# Side-chain choices in a minibinder against an FeS cluster biogenesis protein

The starting design was a 75-residue minibinder that lay along the strands of its target, an FeS cluster biogenesis domain-containing protein.

Target sequence: MFSISSKAAEKAKMILKQEGKEGWGLRIFSAEGYCSPSFGLDIDENPQEGDEVVEKDGLRVFMDKQTFDLLSELELDYYEDEEQEGFILKGPMPSCGPGCGGSCGV

Starting binder: GIVRLMPNGQWNIILDIDLEQAERYDIDRELRHVPREVRRNARRIYRMLIRRARRRGRRGRQRLFIIFMPPPPHQ

Predicted starting complex, target first:
Amino acid sequence: MFSISSKAAEKAKMILKQEGKEGWGLRIFSAEGYCSPSFGLDIDENPQEGDEVVEKDGLRVFMDKQTFDLLSELELDYYEDEEQEGFILKGPMPSCGPGCGGSCGV
Amino acid sequence: GIVRLMPNGQWNIILDIDLEQAERYDIDRELRHVPREVRRNARRIYRMLIRRARRRGRRGRQRLFIIFMPPPPHQ
């Protein structure tokens, strides 16, 4: 099941507060790529009809069913070191199969 | 915009978009140095975000975060 680390939830709430949107949530949506899916993060005040909602440490995260299925084995985390920081997804990567990179129009 | 390859192999793309000028934003130029599949998917996410923001009446600047999963094991 899709999960959210405490660090990712903390950072997301900080971003919402900085945007003046304390109490809002994150929205994750996906772009369909058969070789490698991409996920977008946005902020949203309320879930939409048919959304899945995942909660962590008071942060609500909204996504449609398709995105929820894509994330089902993954965890949203926040990577940070002295040079880089950003949201990452941890877990087994969804793939279209062996040799996908060559067949994805690279 | 900012484009980073994270240590776990995921591409992070961070865009600051003025929704009033979104049609004129040249995302292809911003992403010219990333793999073609990353650029294609980022463009789709960009379009989805803009369409959604307009349906909801949002205005002003919006920061977009796009996570591209790492490519398959072959390089």
């Amino acid at each position: 099941m899709f999960s959210i680390s405490s660090k990712a939830a903390e950072k997301a709430k900080m971003i919402l507060k900085q945007e003046g949107k304390e109490g809002w949530g994150l929205r994750i949506f996906s772009a369909e790529g058969y070789c490698s899916p991409s996920f977008g993060l946005d902020i949203d005040e309320n879930p939409q009809e048919g959304d899945e909602v995942v909660e962590k440490d008071g942060l609500r995260v909204f996504m449609d069913k398709q995105t929820f299925d894509l994330l089902s084995e993954l965890e949203l985390d926040y990577y940070e070191d002295e040079e880089q920081e950003g949201f990452i997804l941890k877990g087994p990567m969804p793939s279209c199969g062996p040799g996908c990179g060559g067949s994805c129009g690279v | 915009g900012i484009v980073r390859l994270m240590p776990n192999g995921q591409w992070n793309i961070i865009l600051d978009i003025d929704l009033e000028q979104a049609e004129r934003y040249d995302i292809d130029r911003e992403l010219r140095h990333v793999p073609r599949e990353v650029r294609r998917n980022a463009r789709r996410i960009y379009r989805m975000l803009i369409r959604r923001a307009r349906r909801r009446g949002r205005r002003g600047r919006q920061r977009l975060f796009i996570i591209f999963m790492p490519p398959p094991p072959h390089q």

The binder's third strand and following loop paired, backbone to backbone, with target P37, F39 and L41. Its second helix covered target F29 and formed salt bridges with D42 and D44, while its first two strands met target Y79 and F87 to L89.

All structures and shifts in binding came from computation, and none was checked by experiment. Each trial altered the baseline, the best design up to that point.

## 1. Positions 48 and 67

The binder substitutions were M to I at position 48, against target F29, and I to L at position 67, against target F87 and L89. Predicted affinity held level, so the baseline stayed. Both kept those contacts and the leucine added target L41, suggesting that similarly sized hydrophobic residues were interchangeable here.

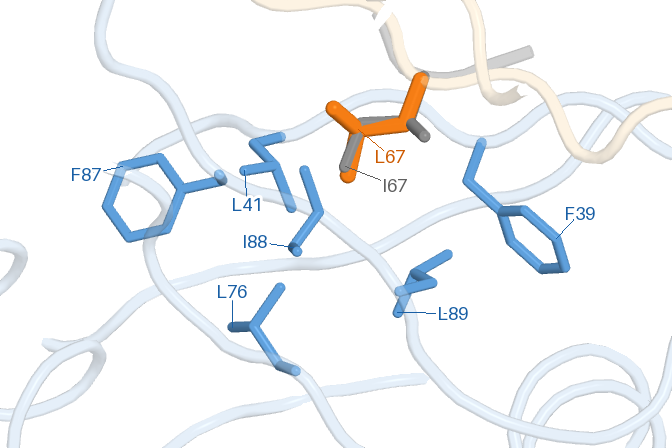
I to L at position 67, with the old side chain gray, the new one orange, and target residues including L41, F87 and L89 blue. These views use one predicted model apiece and draw its polar contacts as dashes; the text follows the consensus of the predictions, so the two can differ.

## 2. Positions 37 and 68

In the helix, E to Y at position 37 replaced a glutamate that grazed target C35 and S36. F to V at position 68 removed a ring resting on target S36. Predicted affinity increased greatly, and this became the baseline.

The tyrosine packed against target Y34, the valine made little contact, and binder N41 gained hydrogen bonds to target Y34 and S36. Aromatic packing, relief of crowding or both may have contributed.

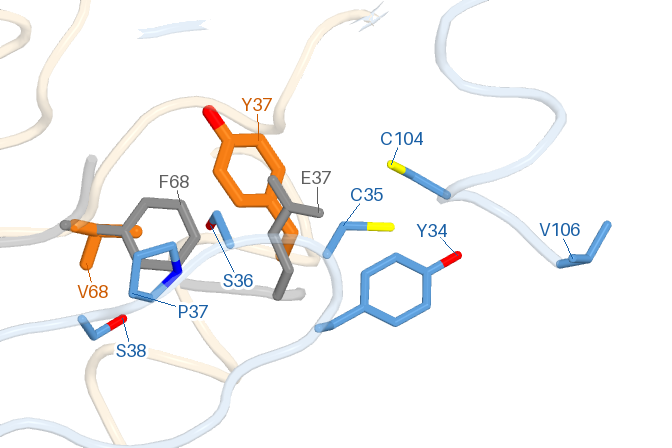
E to Y at position 37 and F to V at position 68, near target Y34 and S36.

## 3. Positions 40 and 41

R to L at position 40 altered a contact with target Y34, and N to S at position 41 shortened a residue hydrogen-bonded to target Y34, S36 and S38. The pair was expected to make little difference and was not kept. Leucine still met Y34, but serine lost the bonds, so that network may have been dispensable.

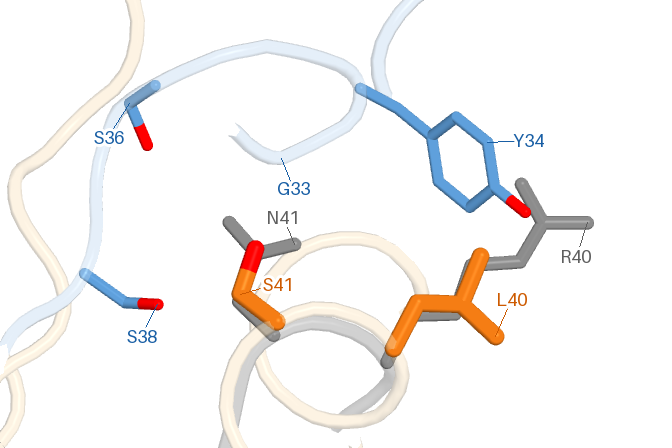
R to L at position 40 and N to S at position 41, near target Y34, S36 and S38.

## 4. Positions 40 and 69

R to M at position 40, beside target Y34, accompanied M to I at position 69, a loop residue against target P37, F39, L89 and M93. With predicted affinity essentially unchanged, the baseline stood. The new residues retained all these partners except L89, apparently enough packing.

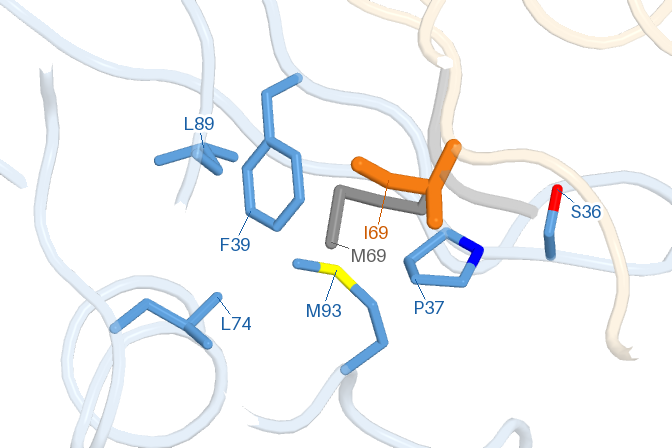
M to I at position 69, among target P37, F39, L89 and M93.

## 5. Positions 8 and 69

N to F at position 8, which skimmed target I88 and L89, came with M to V at position 69, in the hydrophobic patch around target F39. Predicted binding was similar, and neither was retained. Phenylalanine packed against I88, while valine lost its contacts with target P37 and L89; gain and loss may have offset each other.

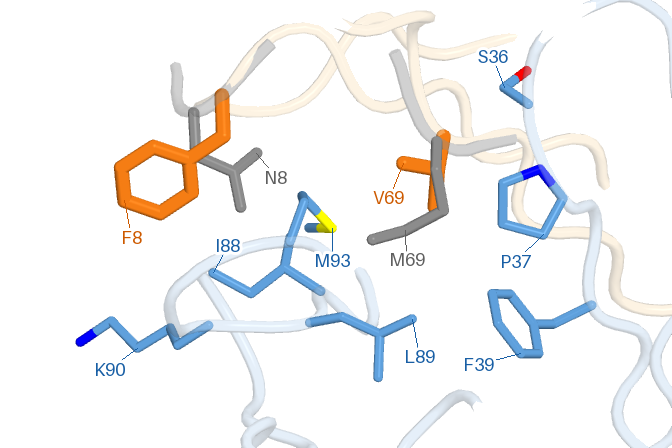
N to F at position 8 and M to V at position 69, with target P37, F39 and I88.

## 6. Positions 10 and 71

Q to I at position 10 removed a hydrogen bond partner of the target L89 backbone. P to S at position 71 changed a residue loosely touching target C35 and S36. Predicted affinity hardly moved, leaving the baseline in place. Isoleucine still packed against L89 and serine remained peripheral, suggesting the bond was not essential.

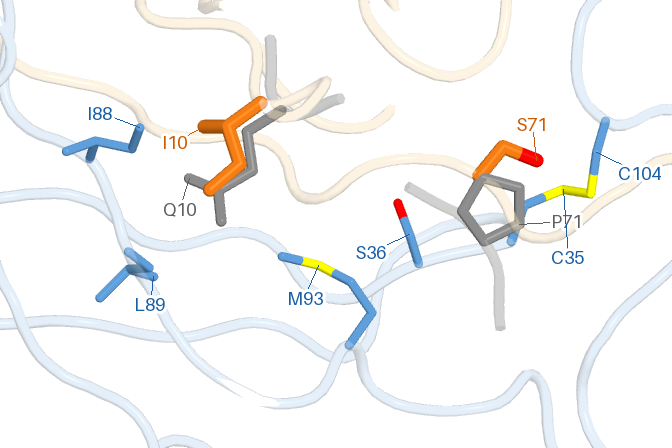
Q to I at position 10 and P to S at position 71, with target C35, S36 and L89.

## 7. Positions 71 and 73

The substitutions were P to I at position 71, which brushed target C35 and S36, and P to Y at position 73, which had no stable partner. They were expected neither to help nor to hurt and were set aside. Isoleucine reached target C104, but tyrosine found no lasting contact, probably leaving its ring unused.

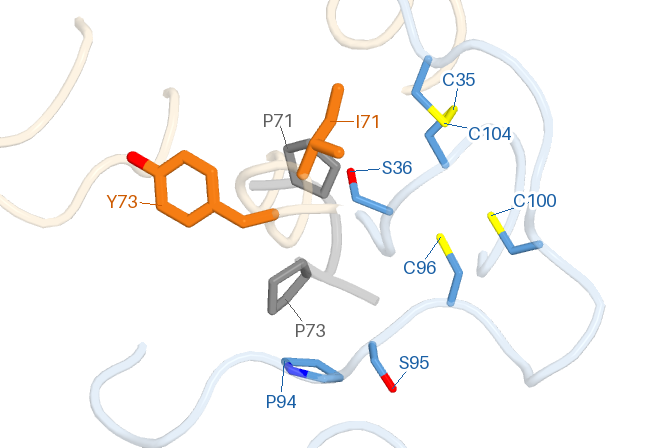
P to I at position 71 and P to Y at position 73, with target C35, S95 and C104.

## 8. Positions 7 and 49

P to I at position 7, against target Y79, was paired with L to H at position 49, against target F29 and D42. Predicted affinity stayed about the same, and the baseline remained. Both kept their partners. Isoleucine added target I88 while binder M6 lost its contacts with Y79 and I88, perhaps an even trade.

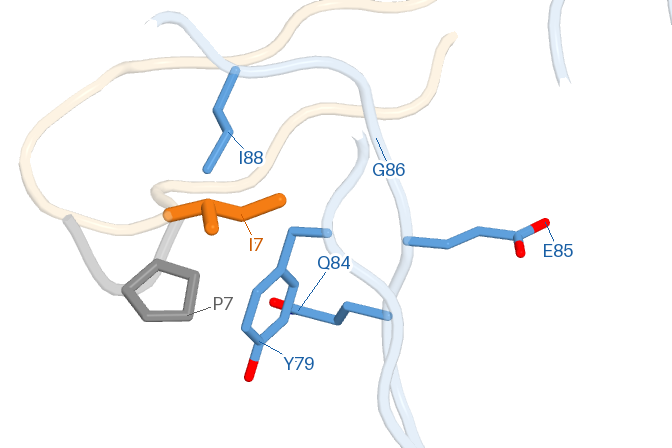
P to I at position 7 near target Y79 and I88, with the old binder overlaid on the new pose.

## 9. Positions 10 and 69

Q to F at position 10, which bonded to target L89, joined M to Y at position 69, which touched target P37, F39, L89 and M93. Predicted affinity decreased, and both were dropped.

Phenylalanine lost the hydrogen bond, and tyrosine exchanged L89 for target L74. Aliphatic replacements had tolerated similar losses, so ring bulk at either site was a likelier cause.

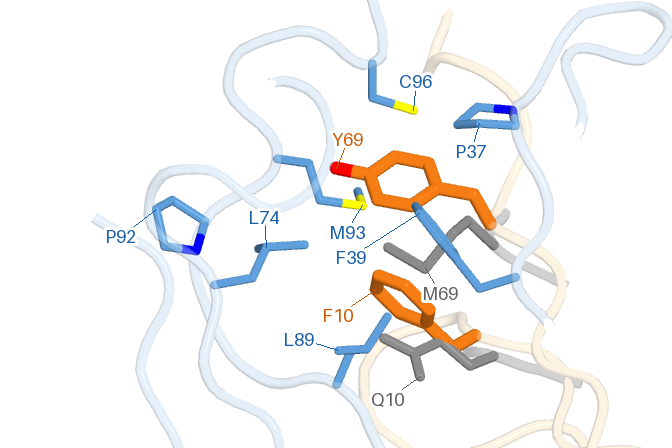
Q to F at position 10 and M to Y at position 69, with target F39, L74 and L89.

## 10. Positions 70 and 73

P to T at position 70, against target M93, came with P to V at position 73, which lacked a steady contact. No appreciable change in binding was predicted, and neither was kept. Threonine only grazed M93 and valine stayed free, suggesting that neither proline was critical.

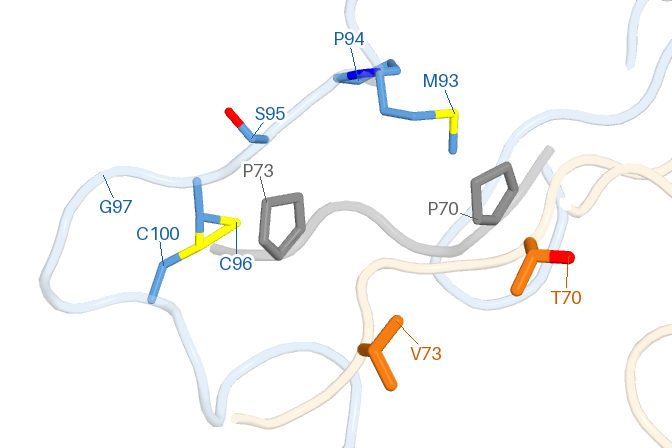
P to T at position 70 and P to V at position 73, near target M93 to C96.

## 11. Positions 4 and 8

R to H at position 4 and N to S at position 8 changed residues in faint contact with target Q84 and with I88 and L89, respectively. Predicted affinity was steady, so the baseline held. Histidine settled against Q84 and serine skimmed I88, probably too peripherally to matter.

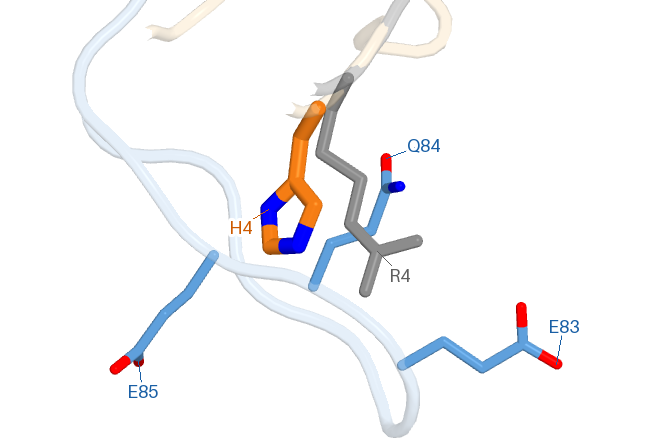
R to H at position 4, beside target E83, Q84 and E85.

## 12. Positions 65 and 67

On the third strand, F to Y at position 65 altered a ring against target L41, and I to W at position 67 enlarged a residue against target F87. The pair was expected to help and became the baseline.

Backbone pairing persisted, and tryptophan spread across target F39, L41, L76, F87 and L89. Fuller occupation of this hydrophobic pocket was the likely benefit, although the substitutions were not tested separately.

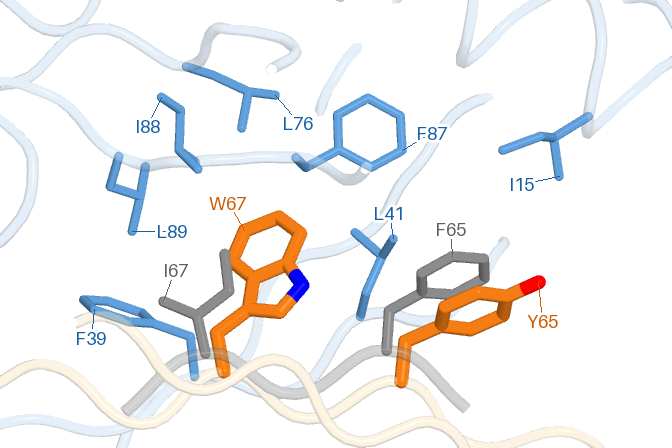
F to Y at position 65 and I to W at position 67, with target F39, L41, L76 and F87.

## 13. Positions 12 and 37

N to V at position 12 replaced an amide bonded to the target F87 backbone. Y to E at position 37 replaced a ring by then only brushing target Y34, S36 and C104. A decrease in predicted affinity left the baseline unchanged. Valine could not make the side-chain hydrogen bond and glutamate had no stable partner; either loss could have been responsible.

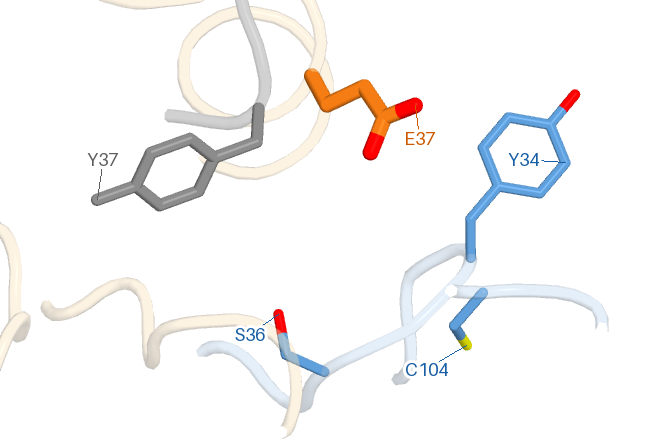
Y to E at position 37, near target Y34, S36 and C104.

## 14. Positions 45 and 68

I to V at position 45 trimmed a helix residue against target S38 and F39, while V to Y at position 68 enlarged one skimming target S36 to S38. Predicted affinity decreased sharply, and the pair was discarded.

The binder shifted, with the new valine against target F29 and S38 and the tyrosine against S36. A ring at position 68 may have crowded the interface, consistent with trial 2, but the shorter helix residue could also have contributed.

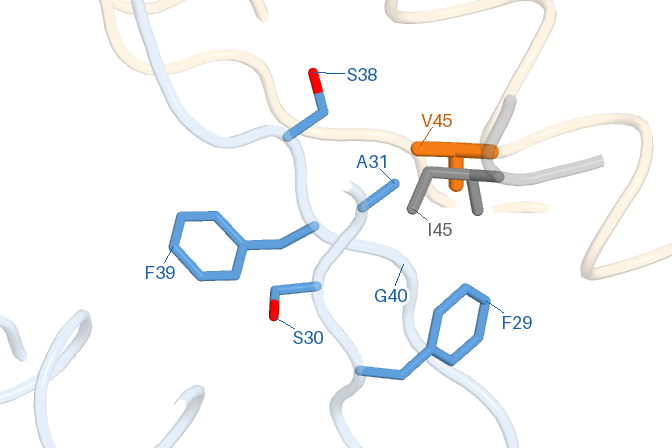
I to V at position 45, with target F29, S38 and F39.

## 15. Positions 37 and 66

Y to M at position 37, lightly touching target Y34, was combined with I to W at position 66, lightly touching target F39. This was expected to hurt greatly and was not carried forward.

Methionine made only glancing contacts, tryptophan pressed against target G40, and binder R52 lost its salt bridge to target D44. Losing one ring or forcing in the other might explain the result.

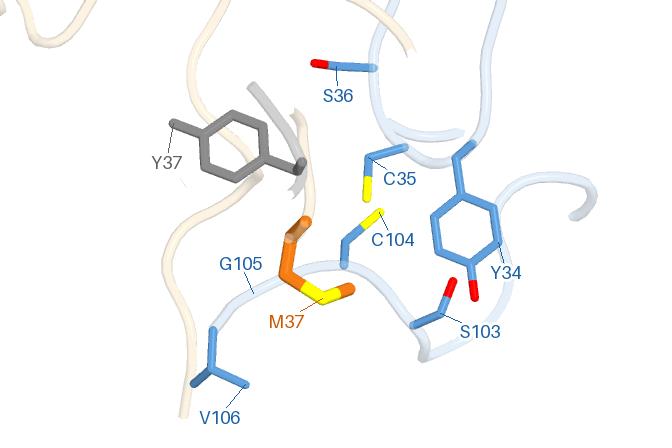
Y to M at position 37, near target Y34, C35 and C104.

## 16. Positions 37 and 72

Y to F at position 37, at the edge of target Y34, accompanied P to Y at position 72, against target C96. Predicted affinity increased, giving a new baseline.

Phenylalanine packed against Y34. Tyrosine paired its backbone with target C35 and contacted C35, S36, P37, P94 and C96. Unlike proline it has a backbone NH, so extended pairing plausibly helped, though the substitutions shared the credit.

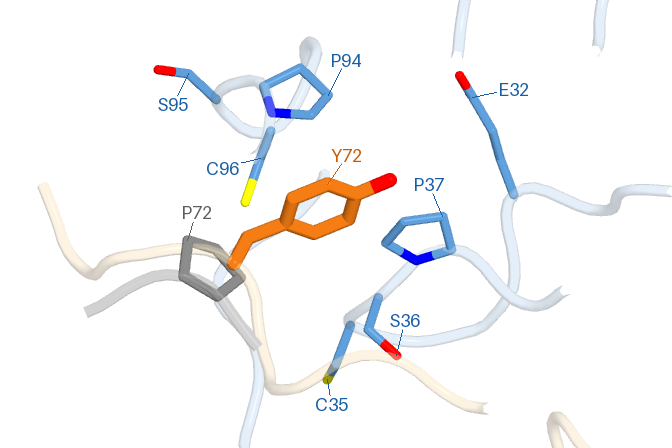
P to Y at position 72, among target C35, P37, P94 and C96.

## 17. Positions 7 and 71

P to F at position 7 and P to M at position 71 replaced loop residues against target Y79 and C104, respectively. They were expected to hurt, and the baseline stayed.

Phenylalanine added target I88 and methionine added target V106. Binder M6 lost its packing, but a similar loss was tolerated in trial 8, so the contacts did not clearly explain the decrease.

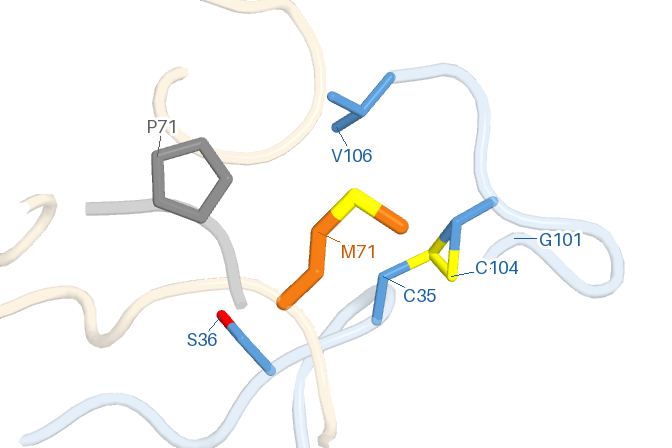
P to M at position 71, near target C104 and V106.

## 18. Positions 56 and 65

R to K at position 56, salt-bridged to target D44, came with Y to I at position 65, against target L41. Predicted affinity was comparable, and neither was adopted. Both interactions survived, suggesting that position 65 did not require a ring.

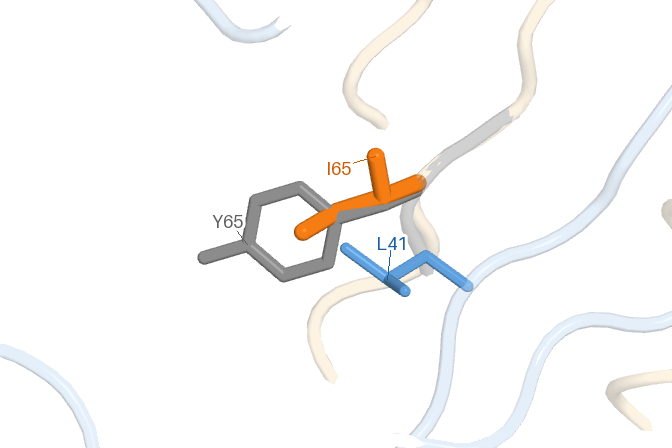
Y to I at position 65, beside target L41.

## What this target wants from a binder

The best design came from trial 16, with predicted affinity far above the start. It carried the new residues F37, Y65, W67, V68 and Y72.

Final binder: GIVRLMPNGQWNIILDIDLEQAERYDIDRELRHVPRFVRRNARRIYRMLIRRARRRGRRGRQRLYIWVMPPYPHQ

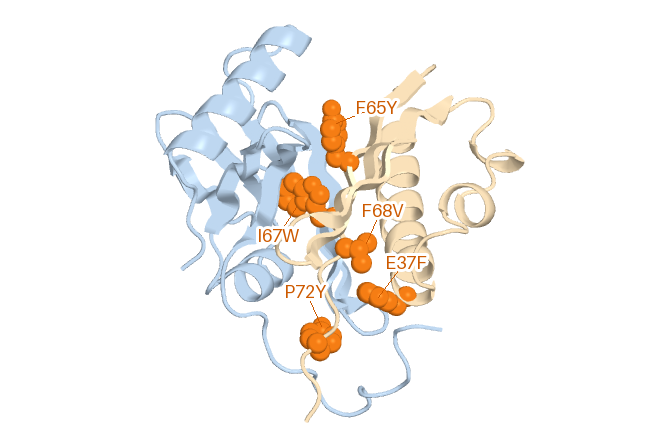
The final complex, with the target pale blue, the binder pale orange and side chains differing from the start as orange spheres.

The predictions favored backbone pairing through binder positions 65, 67, 69 and 72. They preferred tryptophan at 67 in the target's hydrophobic pocket, tyrosine at 72, an aromatic residue at 37 beside target Y34, and a small residue at 68. Binder position 65 accepted aromatic or aliphatic side chains, and 69 accepted several aliphatic ones. The best design also retained hydrophobic helix residues over target F29 and positive charges facing target D42 and D44.

The predictions disfavored variants with rings at binder positions 66 or 68, rings at 10 and 69 together, or F7 with M71, as well as those that gave up binder N12, I45 or the ring at 37. Because every substitution came in a pair, these preferences for individual positions remained inferences.